User: The target is the protein required for attachment to host cells, from Burkholderiaceae.

Target sequence: MVEVTWLVVADGGRARVFRMPGLTLDLQEVEVLVNDEYTGTVLTEKDREKFAKRVATYLDEGRLHQLYNRLRLAMESKFLGMVRSNLSEEARRMIFEQISEDLLPLSTQEIQARLRK

Starting minibinder: SLSEAERLVRFVEFSYHHPLKRRKRVERKARKRGGSLSPEQRAAFDKADRESAERALRLAERFLRENPDLPDSEEKRRLLKVREKFKRAIEETR

The two are predicted to dock like this:
């Protein structure tokens, strides 16, 4: 069986989605989702909740289209809870790791190094 | 279970259509509020859409480069087709 993992690194303003094909640890950034209300102003809690639902919807669509079969989520714990609560049960079951930390400040290479541990 | 090639092709195909749906949703919401996207919002969405298309194109081209002996297959034909769609779309935004 060939596994394809998606890694989501996110906060309330944007989400970076990476694809990790097969057994390689090579992260391929495949999508960046940006909060519709993010124009450089402060996002409200309601704006963050709406974005969490949008991220969850994107992941549910990805599962429905069989684009991945494993999920790794890396985001601050409050936002992680919002995303998780909006995921379908099918997508939630694909989560094999949660990292309760905002990794958005890291480069792709730094994220790769972090995941090897 | 799907092969890595099939999952890649499905992702690249999905990536062609997803930004179009997002743009339609955002435009619809703006119209319901009696307006349209501001120039700043439009520029930001245009940039994001172009970057998404460029990432999908790079992913497809990297896969083809890393698999030079990939046999003539339905997956290969689908990937080449969507690659050309992305190339055309990116040229139209320049």
């Amino acid at each position: 069986m060939v596994e394809v993992t998606w890694l989501v690194v996110a906060d309330g303003g944007r989400a970076r989605v990476f694809r990790m094909p097969g057994l390689t640890l090579d992260l391929q950034e495949v999508e960046v989702l940006v909060n519709d209300e993010y124009t450089g102003t402060v996002l409200t809690e309601k704006d963050r909740e709406k974005f969490a639902k949008r991220v969850a919807t994107y992941l549910d669509e990805g599962r429905l289209h069989q684009l991945y079969n494993r999920l790794r989520l890396a985001m601050e714990s409050k936002f992680l809870g919002m995303v998780r609560s909006n995921l379908s049960e099918e997508a939630r079951r694909m989560i094999f790791e949660q990292i309760s930390e905002d990794l958005l400040p890291l480069s792709t290479q730094e994220i790769q190094a972090r995941l090897r541990k | 279970s799907l092969s890595e090639a099939e999952r890649l092709v499905r992702f690249v195909e999905f990536s062609y259509h997803h930004p179009l749906k997002r743009r339609k949703r955002v435009e619809r919401k703006a119209r319901k509020r009696g307006g349209s996207l501001s120039p700043e919002q439009r520029a930001a969405f245009d940039k994001a859409d172009r970057e998404s298309a460029e990432r999908a194109l790079r992913l497809a081209e990297r896969f083809l480069r890393e698999n030079p002996d990939l046999p003539d297959s339905e997956e290969k034909r689908r990937l080449l087709k969507v690659r050309e769609k992305f190339k055309r779309a990116i040229e139209e935004t320049r």

Where do the two meet?

Advisor: The binder lays two helices across target strands carrying Trp6, Val30 and Glu31, an adjoining helix carrying Tyr58 and His65, and nearby loops. On the binder's first helix, Phe11 and Phe14 cover a largely hydrophobic patch. On its second, Arg55 and Arg62 form salt bridges with target Glu31 and Asp26, respectively. All structures and binding outcomes here come from a structure prediction model, and none is measured in an experiment.

User: Take the best design so far as the baseline each time. What does Phe14Ile do?

Advisor: It comes out far behind in the prediction. The binder's Phe14 rests against target Tyr58, Glu61, His65 and Leu67, while the isoleucine design cannot be placed reliably. A shorter, branched side chain probably cannot cover the surface that the ring spans.

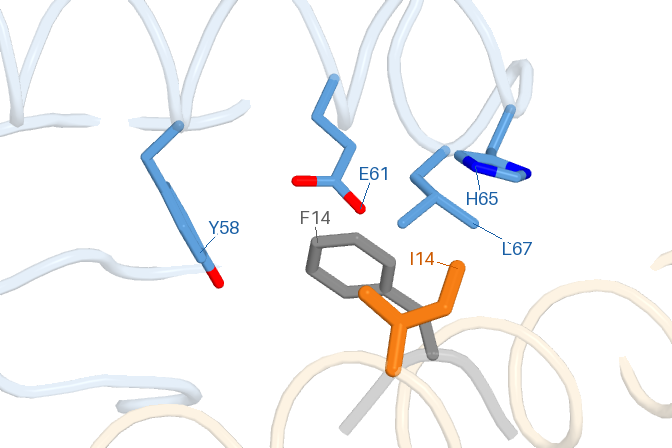
Phe14Ile, with the old side chain in gray, the new one in orange, and target Tyr58, Glu61, His65 and Leu67 in blue. Throughout, dashed lines are the polar contacts of just the one model drawn; only those that persist from model to model count as bonds in the text.

User: What about Phe45Arg, on the second helix?

Advisor: The design comes out level with the baseline, so phenylalanine stays. Both side chains only graze target Asp36, and arginine forms no salt bridge with it despite the opposite charge.

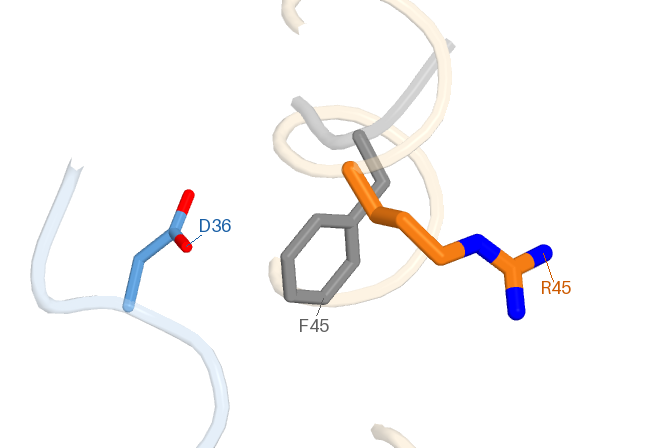
Phe45Arg beside target Asp36.

User: And Glu4Tyr?

Advisor: The prediction puts it behind. Glu4, near the start of the binder's first helix, lies against target Pro21. With tyrosine the modelled pose is uncertain, leaving no dependable contacts to explain the result.

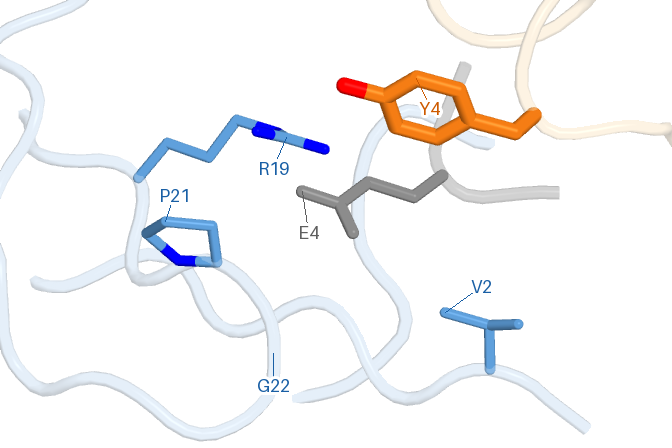
Glu4Tyr with target Val2, Arg19, Pro21 and Gly22.

User: How does Glu4Pro compare?

Advisor: It also falls behind the baseline, again without a trustworthy pose. Proline and tyrosine differ greatly in shape, but both remove a negative charge, which suggests that the binder's glutamate offers more than its contact with target Pro21.

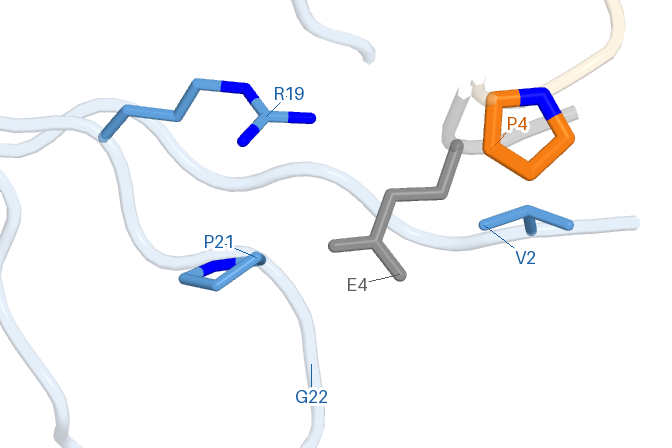
Glu4Pro with target Val2, Arg19, Pro21 and Gly22.

User: What happens with the charge reversal Arg7Glu?

Advisor: This design comes out behind. On the first helix, Arg7 lies along target Val4 and Asn69 and hydrogen bonds to the backbone of target Gln66. Glutamate touches target Val2 instead. It is shorter and cannot donate that hydrogen bond, which may account for the loss.

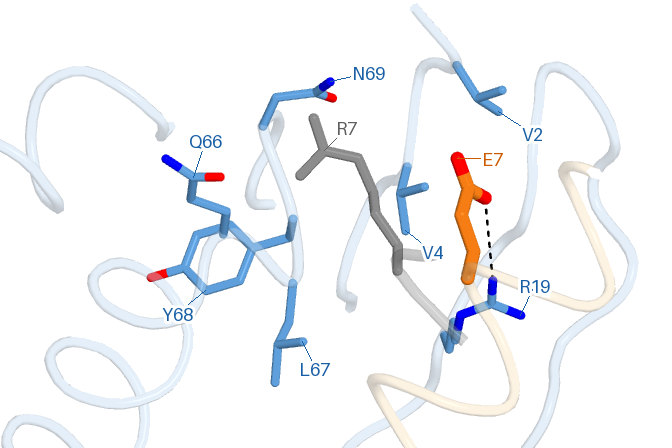
Arg7Glu among target residues including Val2, Val4, Gln66 and Asn69.

User: What does Phe11Leu do, one turn along?

Advisor: It comes out far ahead in the prediction and becomes the baseline. Phenylalanine contacts target Trp6, Val30 and Leu67. Leucine keeps Val30 and Leu67, while the binder's Phe14 now reaches target Trp6 and Gly62. The smaller hydrophobic side chain may let the neighbouring ring settle more closely into the patch.

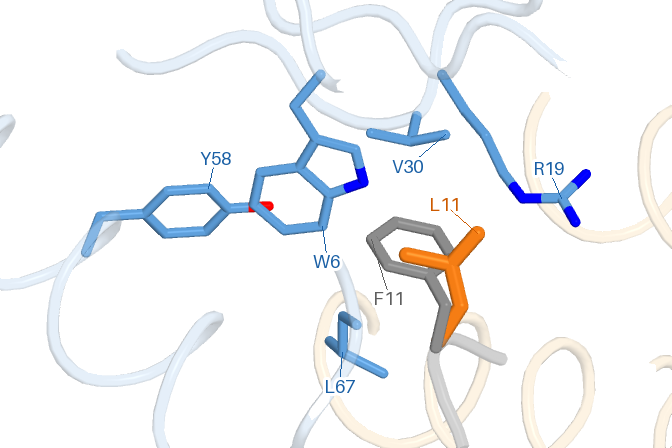
Phe11Leu with target residues including Trp6, Val30 and Leu67.

User: With Leu11 in place, how does Arg25His fare?

Advisor: It finishes about even and is not kept. Arg25, farther along the first helix, forms a salt bridge with target Asp36 but also presses against the positively charged target Arg54. Histidine makes no lasting contact, so an attraction and a repulsion may disappear together.

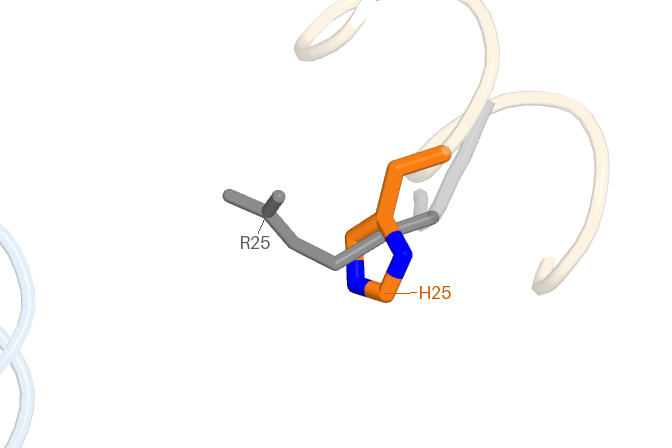
Arg25His, with the old binder overlaid on the new pose.

User: And Arg55Lys, on the second helix?

Advisor: That substitution lands behind. Lysine keeps the salt bridge with target Glu31 but gives up arginine's close fit along the target strand from Glu29 to Val32. Charge alone seems insufficient here, and arginine's longer reach and flat end probably suit the strand better.

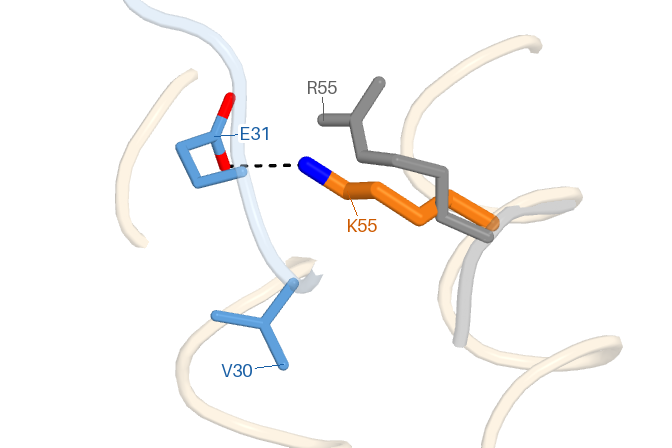
Arg55Lys near target Val30 and Glu31, with the old binder overlaid on the new pose.

User: What about Leu59Ile?

Advisor: The design comes out ahead, and Ile59 joins Leu11 in the baseline. On the second helix, leucine touches target Gln28 and Val30, whereas isoleucine here keeps only Gln28. Elsewhere, binder Ser52 gains a hydrogen bond to target Glu31, and binder His18 gains one to target Glu61. The different branching may shift how the helices sit, though the local contacts do not explain the gain.

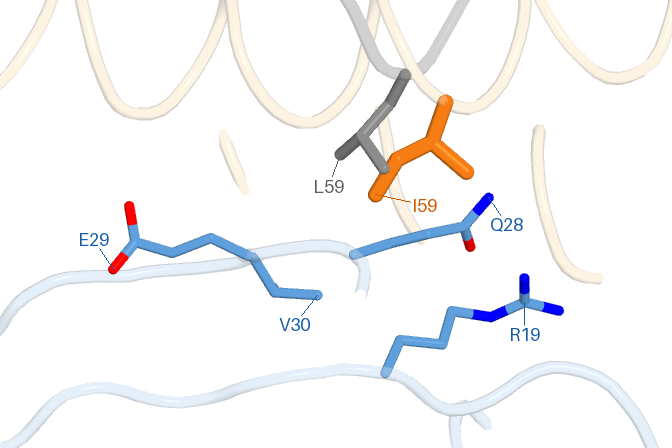
Leu59Ile with target Arg19, Gln28, Glu29 and Val30.

User: How does Ala48Leu do?

Advisor: The prediction is essentially unchanged, so alanine stays. Leucine reaches from the second helix to target Val34, where alanine has no consistent partner. Other contacts rearrange, with target Asp36 trading its salt bridge from binder Arg22 to Arg25, and the added contact brings no net advantage.

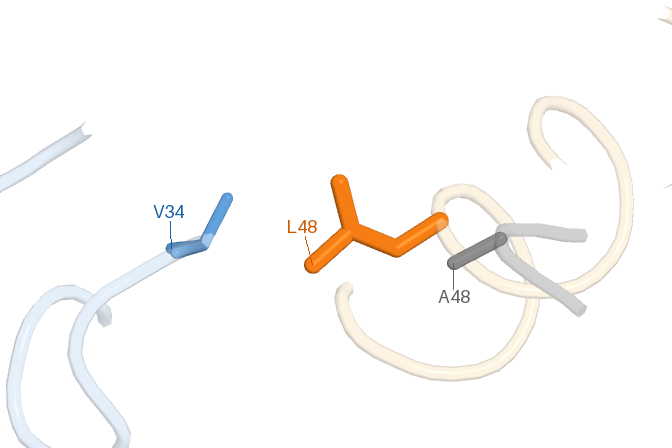
Ala48Leu beside target Val34.

User: And Arg62Glu?

Advisor: It comes out behind this baseline. The binder loses its salt bridge with target Asp26, and glutamate hydrogen bonds to target Gln28 instead. In this design, the new bond apparently does not make up for what is lost, which includes the bond from binder Ser52 to target Glu31.

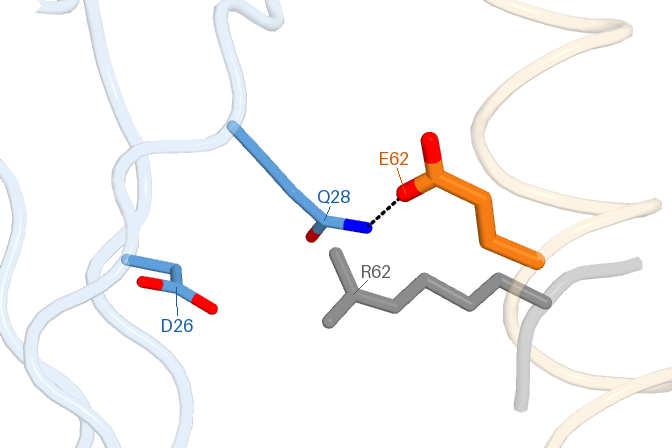
Arg62Glu with target Asp26 and Gln28.

User: What does Arg22Gln do on the first helix?

Advisor: It drops far behind in the prediction. Arginine pairs with target Asp36 while sitting close to target Arg54. Glutamine hydrogen bonds to both, and to the backbone of target Val34, which looks reasonable locally. Losing the charge, or the hydrogen bonds made by binder His18 and Ser52, may contribute, but the contacts do not explain so large a drop.

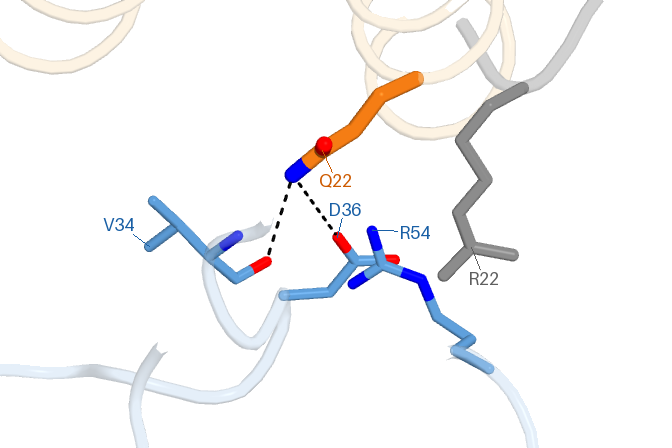
Arg22Gln with target Val34, Asp36 and Arg54.

User: How does Glu4Tyr fare on the current baseline?

Advisor: Here it comes out far behind. The binder's Glu4 now forms a salt bridge with target Arg19, which tyrosine merely brushes. Together with the earlier tyrosine and proline designs, this suggests a preference for an acidic side chain.

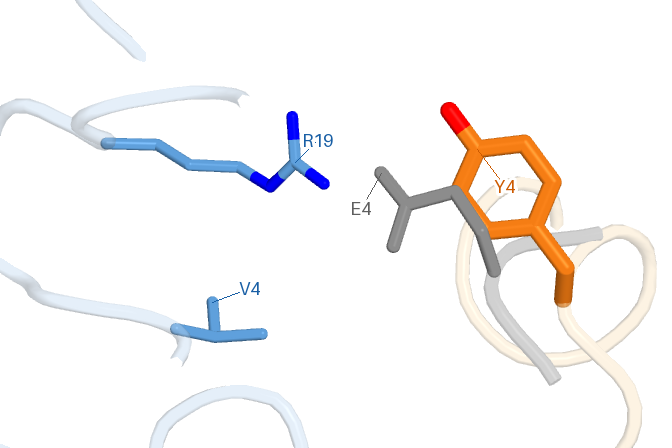
Glu4Tyr with target Val4 and Arg19.

User: What about Leu11Gln?

Advisor: The prediction places it behind. Glutamine retains leucine's contacts with target Val30 and Leu67 and adds a hydrogen bond to target Trp6. Burying a polar amide in this patch probably costs more than the bond repays. Leucine thus leads both a larger aromatic residue and a polar one of similar size.

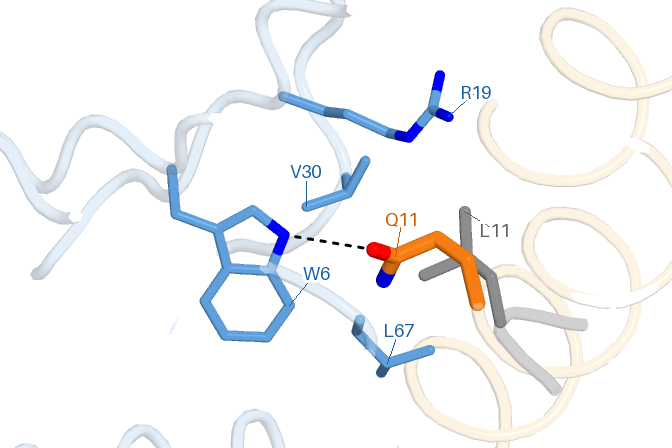
Leu11Gln with target Trp6, Arg19, Val30 and Leu67.

User: And Leu8Trp?

Advisor: This design ends up behind. Leu8, on the first helix, only skims target Arg19, and tryptophan rests more fully against it. However, binder Arg7 loses contact with target Leu67, and binder Ser52 loses its bond to target Glu31. The bulky ring may gain its contact by disturbing others.

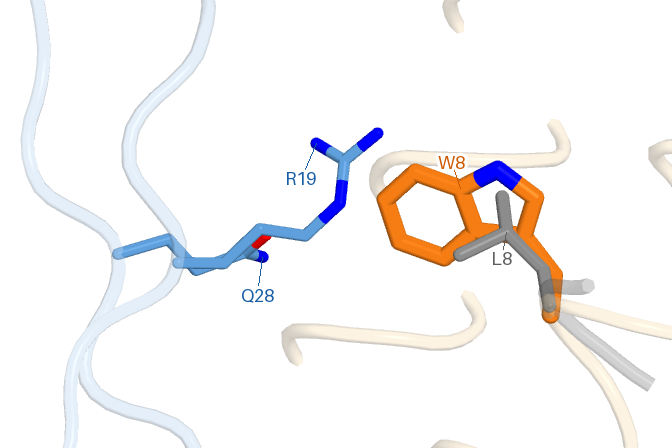
Leu8Trp with target Arg19 and Gln28.

User: What happens with Ser52Ile?

Advisor: It comes out far behind. Serine's hydroxyl bonds to target Glu31, while isoleucine finds no stable partner. Along the same helix, binder Arg55 loses its salt bridge with target Glu29, and binder Ile59 parts from target Gln28. A small polar residue probably lets this helix lie close to the strand.

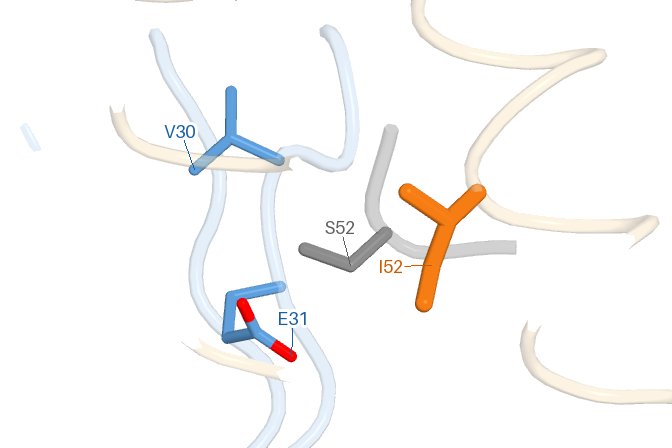
Ser52Ile with target Val30 and Glu31.

User: How does Phe45Leu do?

Advisor: It moves ahead in the prediction, and Leu45 is carried forward. Neither side chain holds a contact with the target, so the effect is presumably indirect. Binder His18 gains contact with target Glu31 and binder Arg25 pairs with target Asp36, while binder Glu4 and Arg22 lose their salt bridges. These exchanges do not reveal why leucine helps when arginine, on the starting design, makes no difference.

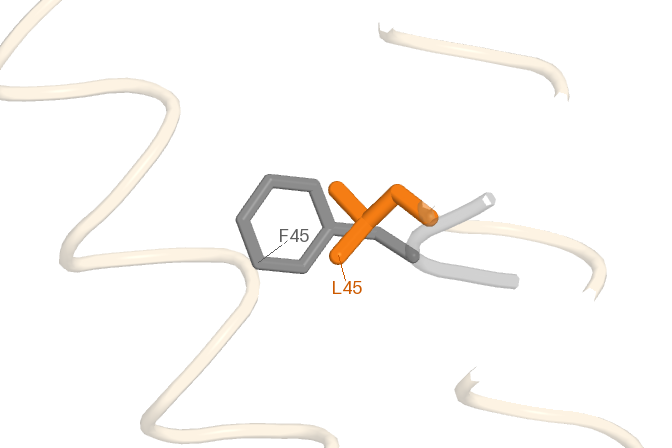
Phe45Leu in close-up, with no target residue near enough to draw.

User: What does Arg62Glu do with Leu45 present?

Advisor: It comes out level, so arginine stays. As before, a salt bridge with target Asp26 gives way to a hydrogen bond with target Gln28. The cost of that exchange seems to depend on the rest of the binder, whose other contacts hold this time.

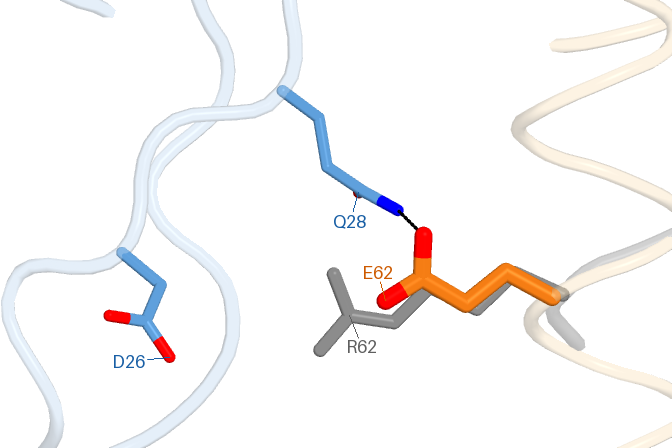
Arg62Glu beside target Asp26 and Gln28.

User: Which design is best overall?

Advisor: The one combining Phe11Leu, Leu59Ile and Phe45Leu. It comes out far ahead of the start, and its interface is predicted with confidence.

Its sequence: SLSEAERLVRLVEFSYHHPLKRRKRVERKARKRGGSLSPEQRAALDKADRESAERALRIAERFLRENPDLPDSEEKRRLLKVREKFKRAIEETR

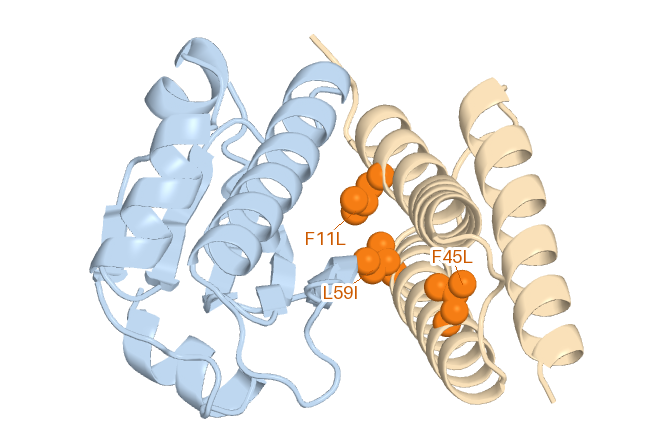
The whole final complex, with the target in pale blue, the binder in pale orange, and side chains that differ from the start as orange spheres.

User: What does this target want from a binder?

Advisor: On the first helix, the predictions favor a well-fitted hydrophobic pair: leucine at binder position 11, against target Val30 and Leu67, and phenylalanine at 14, against target Tyr58 and His65. Nearby they favor binder Arg7, which reaches the backbone of target Gln66.

On the second helix, they favor a small hydrogen-bonding serine at 52 and arginine at 55, both engaging target Glu31. Isoleucine is preferred at 59, where it meets target Gln28 and Val30 in the best design, and leucine at 45, which has no direct contact.

Around the edge, binder Lys21, Arg25, Lys29 and Arg62 meet acidic target residues, although positions 25 and 62 each tolerate a substitution in at least one design. The predictions also favor keeping binder Glu4 and Arg22, even though their salt bridges do not persist in every model.

They disfavor tryptophan at binder position 8, phenylalanine or glutamine at 11, isoleucine at 14 or 52, glutamate at 7 and lysine at 55. An added contact alone is a poor guide to predicted binding, because its value appears to depend on how the rest of the interface settles.